# Side-chain choices in a minibinder against a putative thioesterase

The starting design was a 64-residue helical minibinder, modelled against a putative thioesterase domain-containing protein from Gammaproteobacteria.

Target sequence: MDTQIDEADWLEHTLTTDIPLGGAMALSVSRLDTEGVELTLPLEPSINDKGTAFGGALASAMILAGWSLPRLLLRRANIDADLVIGRCDIRFIAPVGQSFRATCRWPDEAAVQAFLARLRDRGRASLVLEPELRVGDKVAATLSAKYAALMRDSEGKADA

Starting design: MSLFDQLLALARRKVAGKPEEDRPVIIEAMLERYARSQGIPVDAAVQAEIEAWAARILEEIRRQ

Folding the sequences together gives this model.
């Protein structure tokens, strides 16, 4: 309990304070557990002129949900690395006219261990994650995104 | 202090500086995370309780 609550509080602070756009979208971490992460966002900060959510806000929410998981892996492993997004493939399925959730599942354990091992061995590694944008029980958008971690102390191990 | 008072204090911190329109969703998300931290799955019945608690908390925040 203590570790889980600390992690979710740390993540929410990171996403809303260290990333000011997350604060502007009023996101909350509504779930963080062994299955993944869920970010909940009210509609109003993200509204467009038609009363639905701006597509860029939906994309940002999904990007942040996906970013959260490798960020937590780095924190748990005490690895000092930069984490950046590379390629993104977004699909907008339905308009969003209410509060919404961005969710992302943990990769399987083999993928997690391979990511950490490569990062330690090569100074860089990547993960592909597939967040979803949900309204109630419906998927309103999907993202496939590649996140890259680069160790800040990469002397002699610059390629991944 | 009562559970209500503890959750009220947390809710005040989370909604500080947020527009009124955003506050119900923020409080509901807070309560969902609390319920899960207590081992309570968030099914339809629990969601109804969360909505009721959020409304009470929001009412109290508005009163003060």
């Amino acid at each position: 309990m203590d570790t889980q609550i600390d992690e979710a509080d740390w993540l929410e602070h990171t996403l809303t304070t260290d990333i000011p756009l997350g604060g502007a979208m009023a996101l909350s971490v509504s779930r963080l557990d062994t299955e993944g992460v869920e970010l909940t966002l009210p509609l109003e900060p993200s509204i467009n002129d038609k009363g639905t959510a701006f597509g860029g806000a939906l994309a940002s929410a999904m990007i942040l949900a996906g970013w959260s998981l490798p960020r937590l892996l780095l924190r748990r492993a005490n690895i000092d690395a930069d984490l950046v997004i590379g390629r993104c493939d977004i699909r907008f399925i339905a308009p969003v006219g209410q509060s919404f959730r961005a969710t992302c599942r943990w990769p399987d354990e083999a993928a997690v261990q391979a990511f950490l091992a490569r990062l330690r061995d090569r100074g860089r590694a990547s993960l592909v994650l597939e967040p979803e944008l949900r309204v109630g029980d419906k998927v309103a958008a999907t993202l496939s995104a590649k996140y890259a971690a680069l160790m800040r102390d990469s002397e002699g191990k610059a390629d991944a | 202090m009562s559970l209500f008072d503890q959750l009220l204090a947390l809710a005040r911190r989370k909604v500080a500086g947020k527009p009124e329109e955003d506050r119900p969703v923020i409080i509901e998300a807070m309560l969902e995370r609390y319920a899960r931290s207590q081992g309570i799955p968030v099914d339809a019945a629990v969601q109804a309780e969360i909505e009721a608690w959020a409304a009470r908390i929001l009412e109290e925040i508005r009163r003060q």

The binder's second helix lay across the target's strands, reaching from the loop bearing Pro42 and Pro45 to the acidic helical residues Asp9 and Glu12. Its first helix and the following loop added contacts. All structures and effects described here are a model's predictions, plausible but untested by experiment. Each step made one or more swaps in the incumbent, the best design so far.

## The first helix and the face over the strands

The first step, K14E, replaced a lysine that formed a salt bridge with target Glu12. It was predicted to impair binding, and no reliable pose emerged. Setting one carboxylate against another probably turned attraction into repulsion.

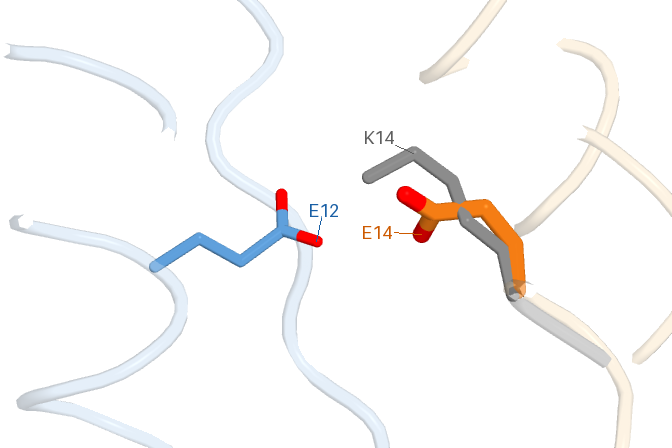
K14E overlaid on the earlier pose near target Glu12, with the old side chain gray, the new one orange and target residues blue. Only one of the repeated predictions is pictured each time, with dashes for its possible hydrogen bonds; the text follows the consensus of the predictions, so the two can differ.

I26L altered a second-helix residue that grazed target Ala26 and Ser28. The swap was predicted to be deleterious, leaving the binder's placement uncertain. Such light contacts did not explain the loss, though isoleucine's branching may have mattered for packing.

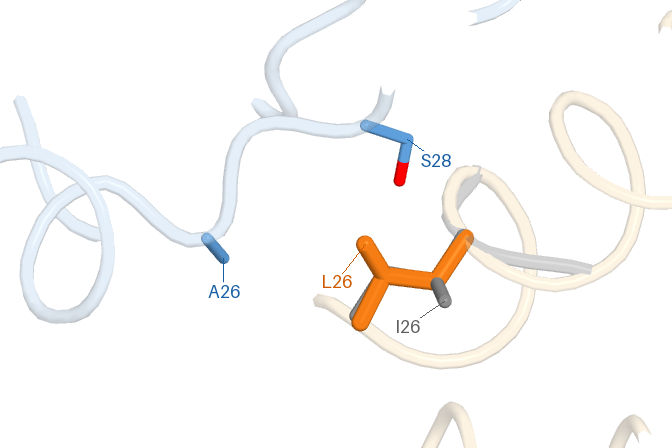
I26L overlaid on the earlier pose, with target Ala26 and Ser28.

Next came L10R, K18Y and R36H. Leu10 had no stable target contact, while loop residue Lys18 hydrogen-bonded to the target's Gly23 backbone. Arg36 bonded to the target's Ser30 backbone, paired with Glu38 and rested against Arg31, with Arg101 also close.

The combination was predicted to boost binding greatly and became the incumbent. Arg10 paired with target Asp9, Tyr18 kept the Gly23 bond while covering Ala26, and His36 retained only the Arg31 packing. The new salt bridge, aromatic packing and relief of positive-charge crowding could each have helped.

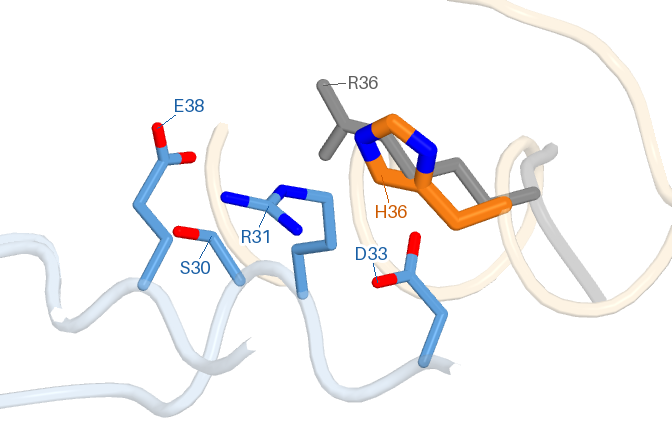
R36H with target Ser30, Arg31, Asp33 and Glu38.

Y18I, A29K and E32D changed that tyrosine, an alanine against target Thr40 and a glutamate near target Glu38. Together they were predicted to diminish binding sharply, and the model found no convincing arrangement. Lysine may have been too large for the alanine's site, but its effect was not isolated.

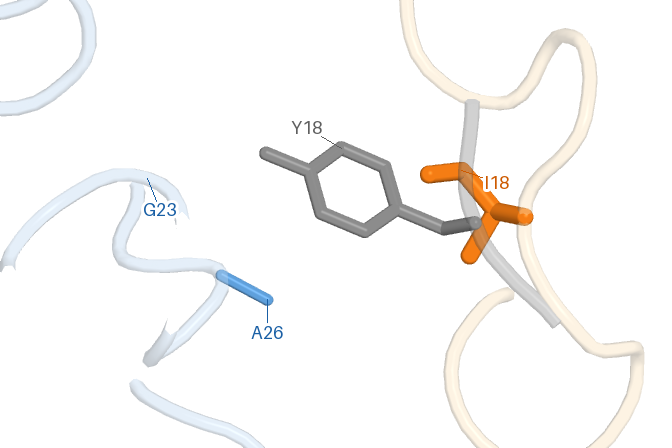
Y18I overlaid on the earlier pose, with target Gly23 and Ala26.

## The target's proline-bearing loop

D22Y replaced an aspartate that touched target Pro42 and Pro45 and sat near the similarly charged Glu44. This swap was predicted to improve binding and was carried forward. Tyr22 contacted all three plus target Ala26, and binder Tyr18 now also leaned on Gly23. The ring probably suited the prolines' nonpolar surfaces while removing a repulsion.

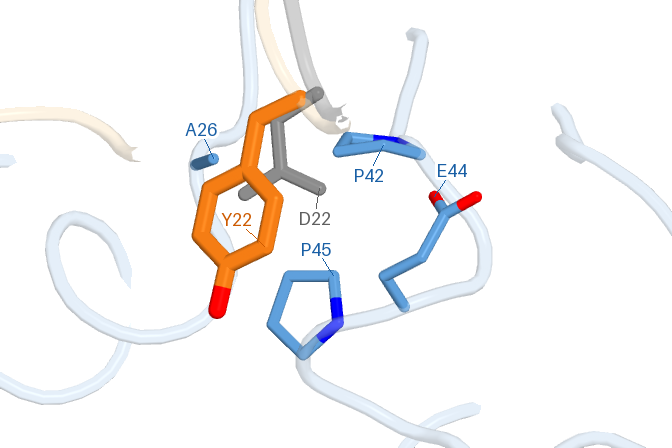
D22Y with target Ala26, Pro42, Glu44 and Pro45.

E21A shortened the neighbouring residue, which lay against target Glu44. It was predicted to be neutral, so Glu21 stayed. Alanine still touched Glu44, suggesting that this contact needed no long side chain.

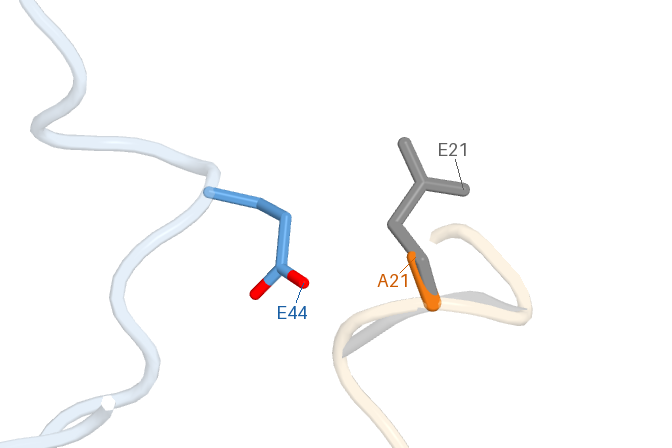
E21A beside target Glu44.

## The acidic helix and adjacent strand

Y18M, I26E and R33Q were tried together. Tyr18 and Ile26 both bordered target Ala26. Arg33 formed salt bridges with target Asp9 and Glu12, hydrogen-bonded to the Ala8 and Val29 backbones, and nestled against Ala8, Val29 and Ser30, its own backbone bonding to Ser30's.

The step was predicted to be strongly deleterious and yielded no dependable pose. Glutamine could not supply those salt bridges, a plausible cause, although the other swaps may have contributed.

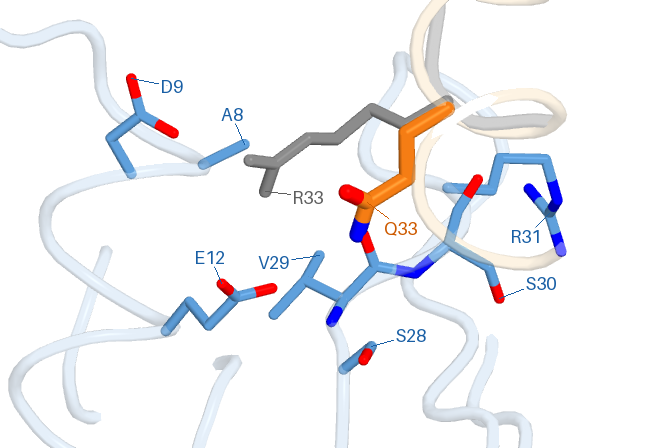
R33Q overlaid on the earlier pose, with target Asp9, Glu12, Val29 and Ser30.

R13N, R33M and H36W altered the same arginine, the histidine against target Arg31, and Arg13, which had no lasting target partner. They were predicted to impair binding severely. The complex could not be placed with confidence, perhaps because methionine lacked arginine's charge or tryptophan crowded the strand.

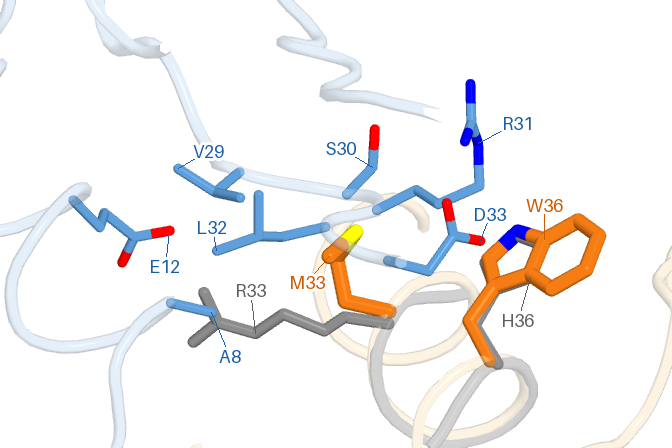
R33M and H36W overlaid on the earlier pose, with target Glu12, Ser30 and Arg31.

R13K changed only the unengaged first-helix arginine. The swap was predicted to be neutral and was not kept. Lysine likewise found no stable partner, consistent with a position outside the interface.

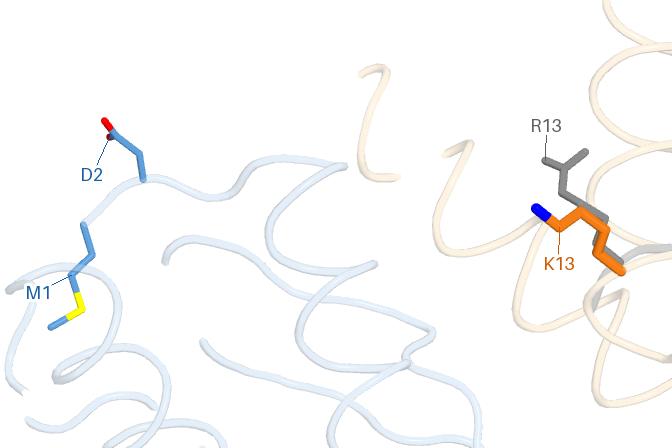
R13K with target Met1 and Asp2.

R10Q replaced the arginine paired with target Asp9. Binding was predicted to be about unchanged, and the incumbent stood. Gln10 made no persistent contact, Tyr18 lost its Gly23 packing, and Arg33 lost its hold on target Val29. These contacts and the salt bridge from position 10 therefore seemed dispensable.

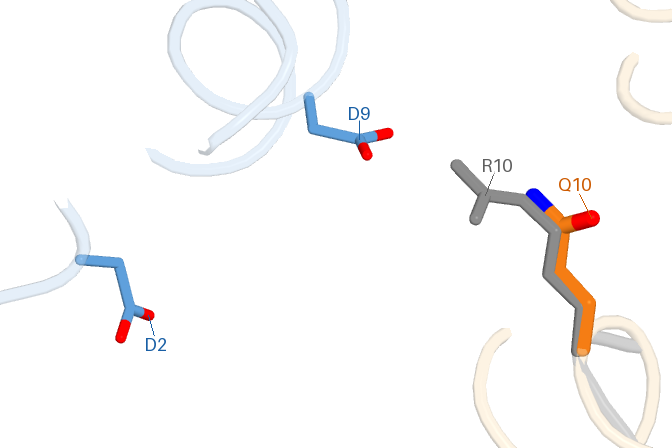
R10Q with target Asp2 and Asp9.

## Along the second helix and its flanks

V25W enlarged a residue seated against target Pro42 and Ser99. It was predicted to diminish binding greatly, and no trustworthy pose remained. A space that fitted valine probably could not accommodate an indole ring.

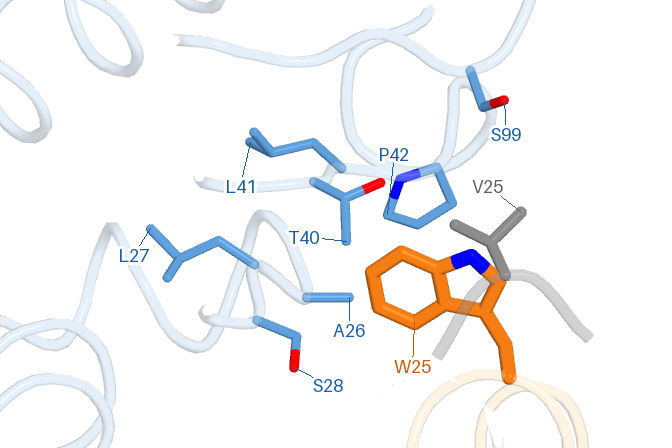
V25W with target Thr40, Pro42 and Ser99.

Y18P, R33K and H36D changed the residues facing target Gly23, the acidic helix and Arg31, respectively. This set was predicted to be highly deleterious, with the docking left unresolved. Proline may have distorted the binder's loop, and lysine, though positive, lacks arginine's broad hydrogen-bonding group. No swap could be blamed individually.

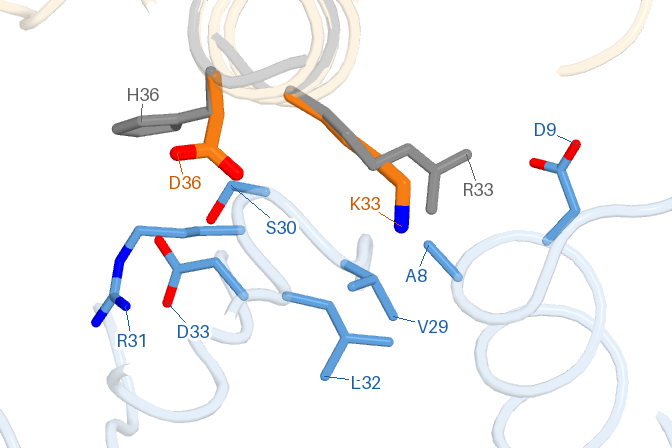
R33K and H36D overlaid on the earlier pose, with target Asp9, Ser30 and Arg31.

Y18I, Y22D and H36R replaced both tyrosines on the target's loops and the histidine on Arg31. They were predicted to impair binding heavily. Ile18 only brushed target Ala26 and Pro45, while Asp22 and Arg36 again met like charges at Glu44 and Arg31. Binder Arg33 also lost its backbone bond to Ser30. Poorer packing and renewed repulsion probably acted together.

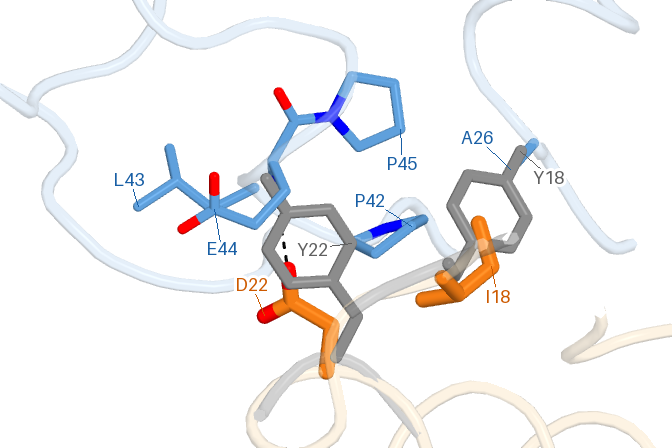
Y22D and Y18I, with the old binder overlaid on the new pose, near target Ala26, Pro42, Glu44 and Pro45.

R10K revisited the arginine bridging to target Asp9. It was predicted to be neutral, and Arg10 was retained. Lysine preserved the bridge, though the earlier glutamine suggested that this position tolerated losing it anyway.

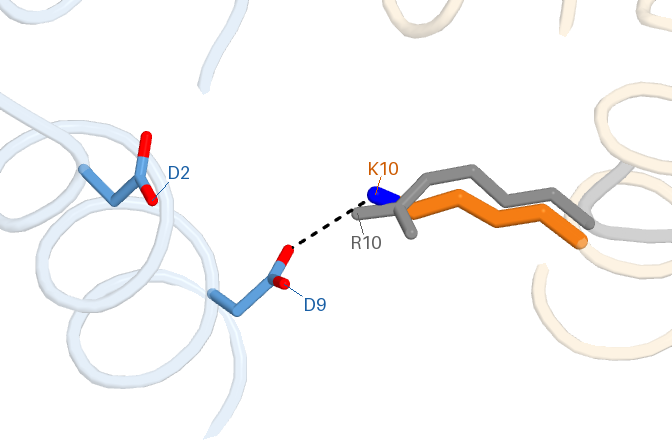
R10K with target Asp2 and Asp9.

R13Q, E21Q and R33A altered the unengaged arginine, the glutamate on target Glu44 and the arginine spanning Asp9 and Glu12. The trio was predicted to diminish binding substantially and gave no credible pose. Since positions 13 and 21 had tolerated other swaps, losing Arg33 was the likeliest cause.

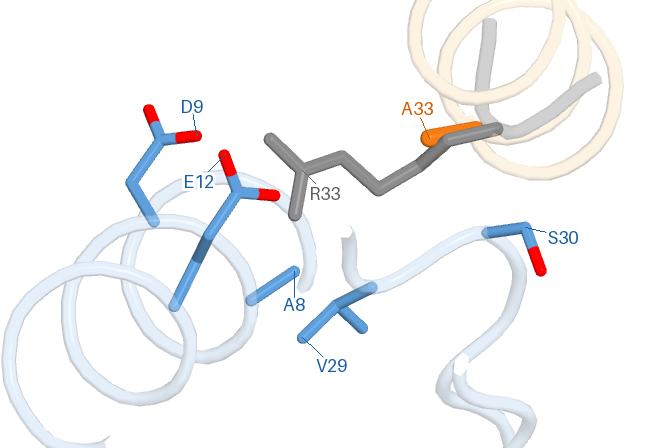
R33A with target Ala8, Asp9, Glu12, Val29 and Ser30.

## Around target Arg101 and Ser30

Q47R changed a third-helix glutamine with no regular target contact. The swap was predicted to be beneficial and joined the incumbent. Arg47 lay near target Arg101, a like charge, so the contacts did not explain the gain.

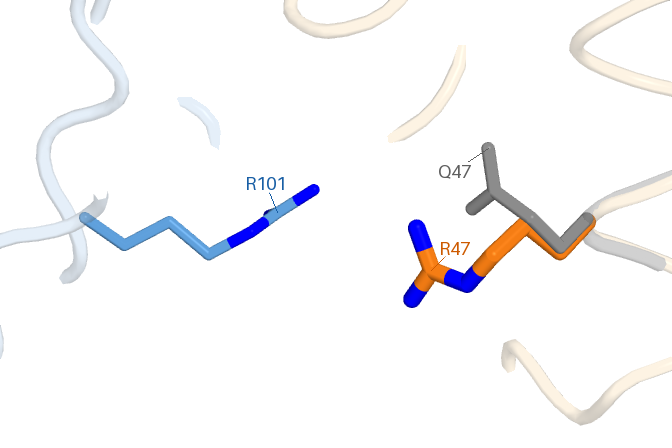
Q47R near target Arg101.

R33S changed, on its own, the arginine linking the target's acidic helix and strand. It was predicted to impair binding. Serine kept the backbone bond and packing with target Ser30 but lost Ala8, Asp9, Glu12 and Val29, suggesting that arginine's reach and charged tip mattered.

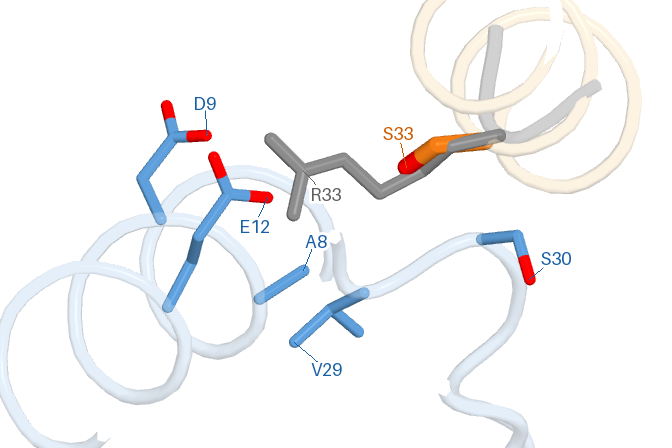
R33S with target Ala8, Asp9, Glu12, Val29 and Ser30.

E32G removed a side chain that paired with target Arg101 but also lay near target Glu38. It was predicted to be neutral and was not adopted. Gly32 just skimmed target Ser30, and Arg33 no longer rested on Val29. The lost attraction and lost repulsion may have cancelled.

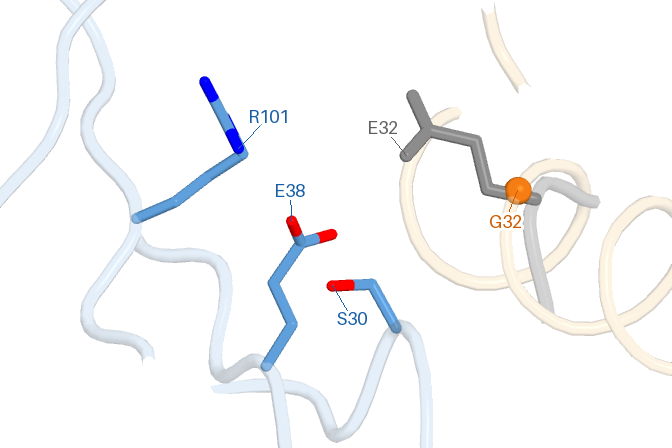
E32G with target Ser30, Glu38 and Arg101.

## The interface as a whole

The best design carried L10R, K18Y, D22Y, R36H and Q47R. Together these were predicted to improve binding greatly over the start, with a confidently modelled interface.

Final design: MSLFDQLLARARRKVAGYPEEYRPVIIEAMLERYAHSQGIPVDAAVRAEIEAWAARILEEIRRQ

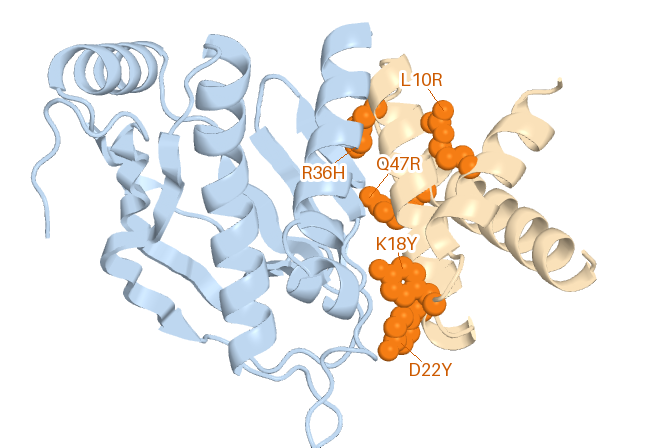
The final complex, with the target pale blue, the binder pale orange and side chains that differ from the start as orange spheres.

The predictions favored a binder with arginine at 33, reaching target Asp9 and Glu12, and lysine rather than an acid at 14. They favored tyrosine at 22 against the target's prolines, compact valine at 25 and isoleucine over leucine at 26. Binder Tyr18 and His36 belonged to a beneficial combination but were never tested singly, and Arg47 helped for unclear reasons. Positions 10, 13, 21 and 32 tolerated the single swaps tried. The changes to avoid were losing Arg33, adding bulk at 25, and placing acids at 14 or 22 opposite the target's glutamates.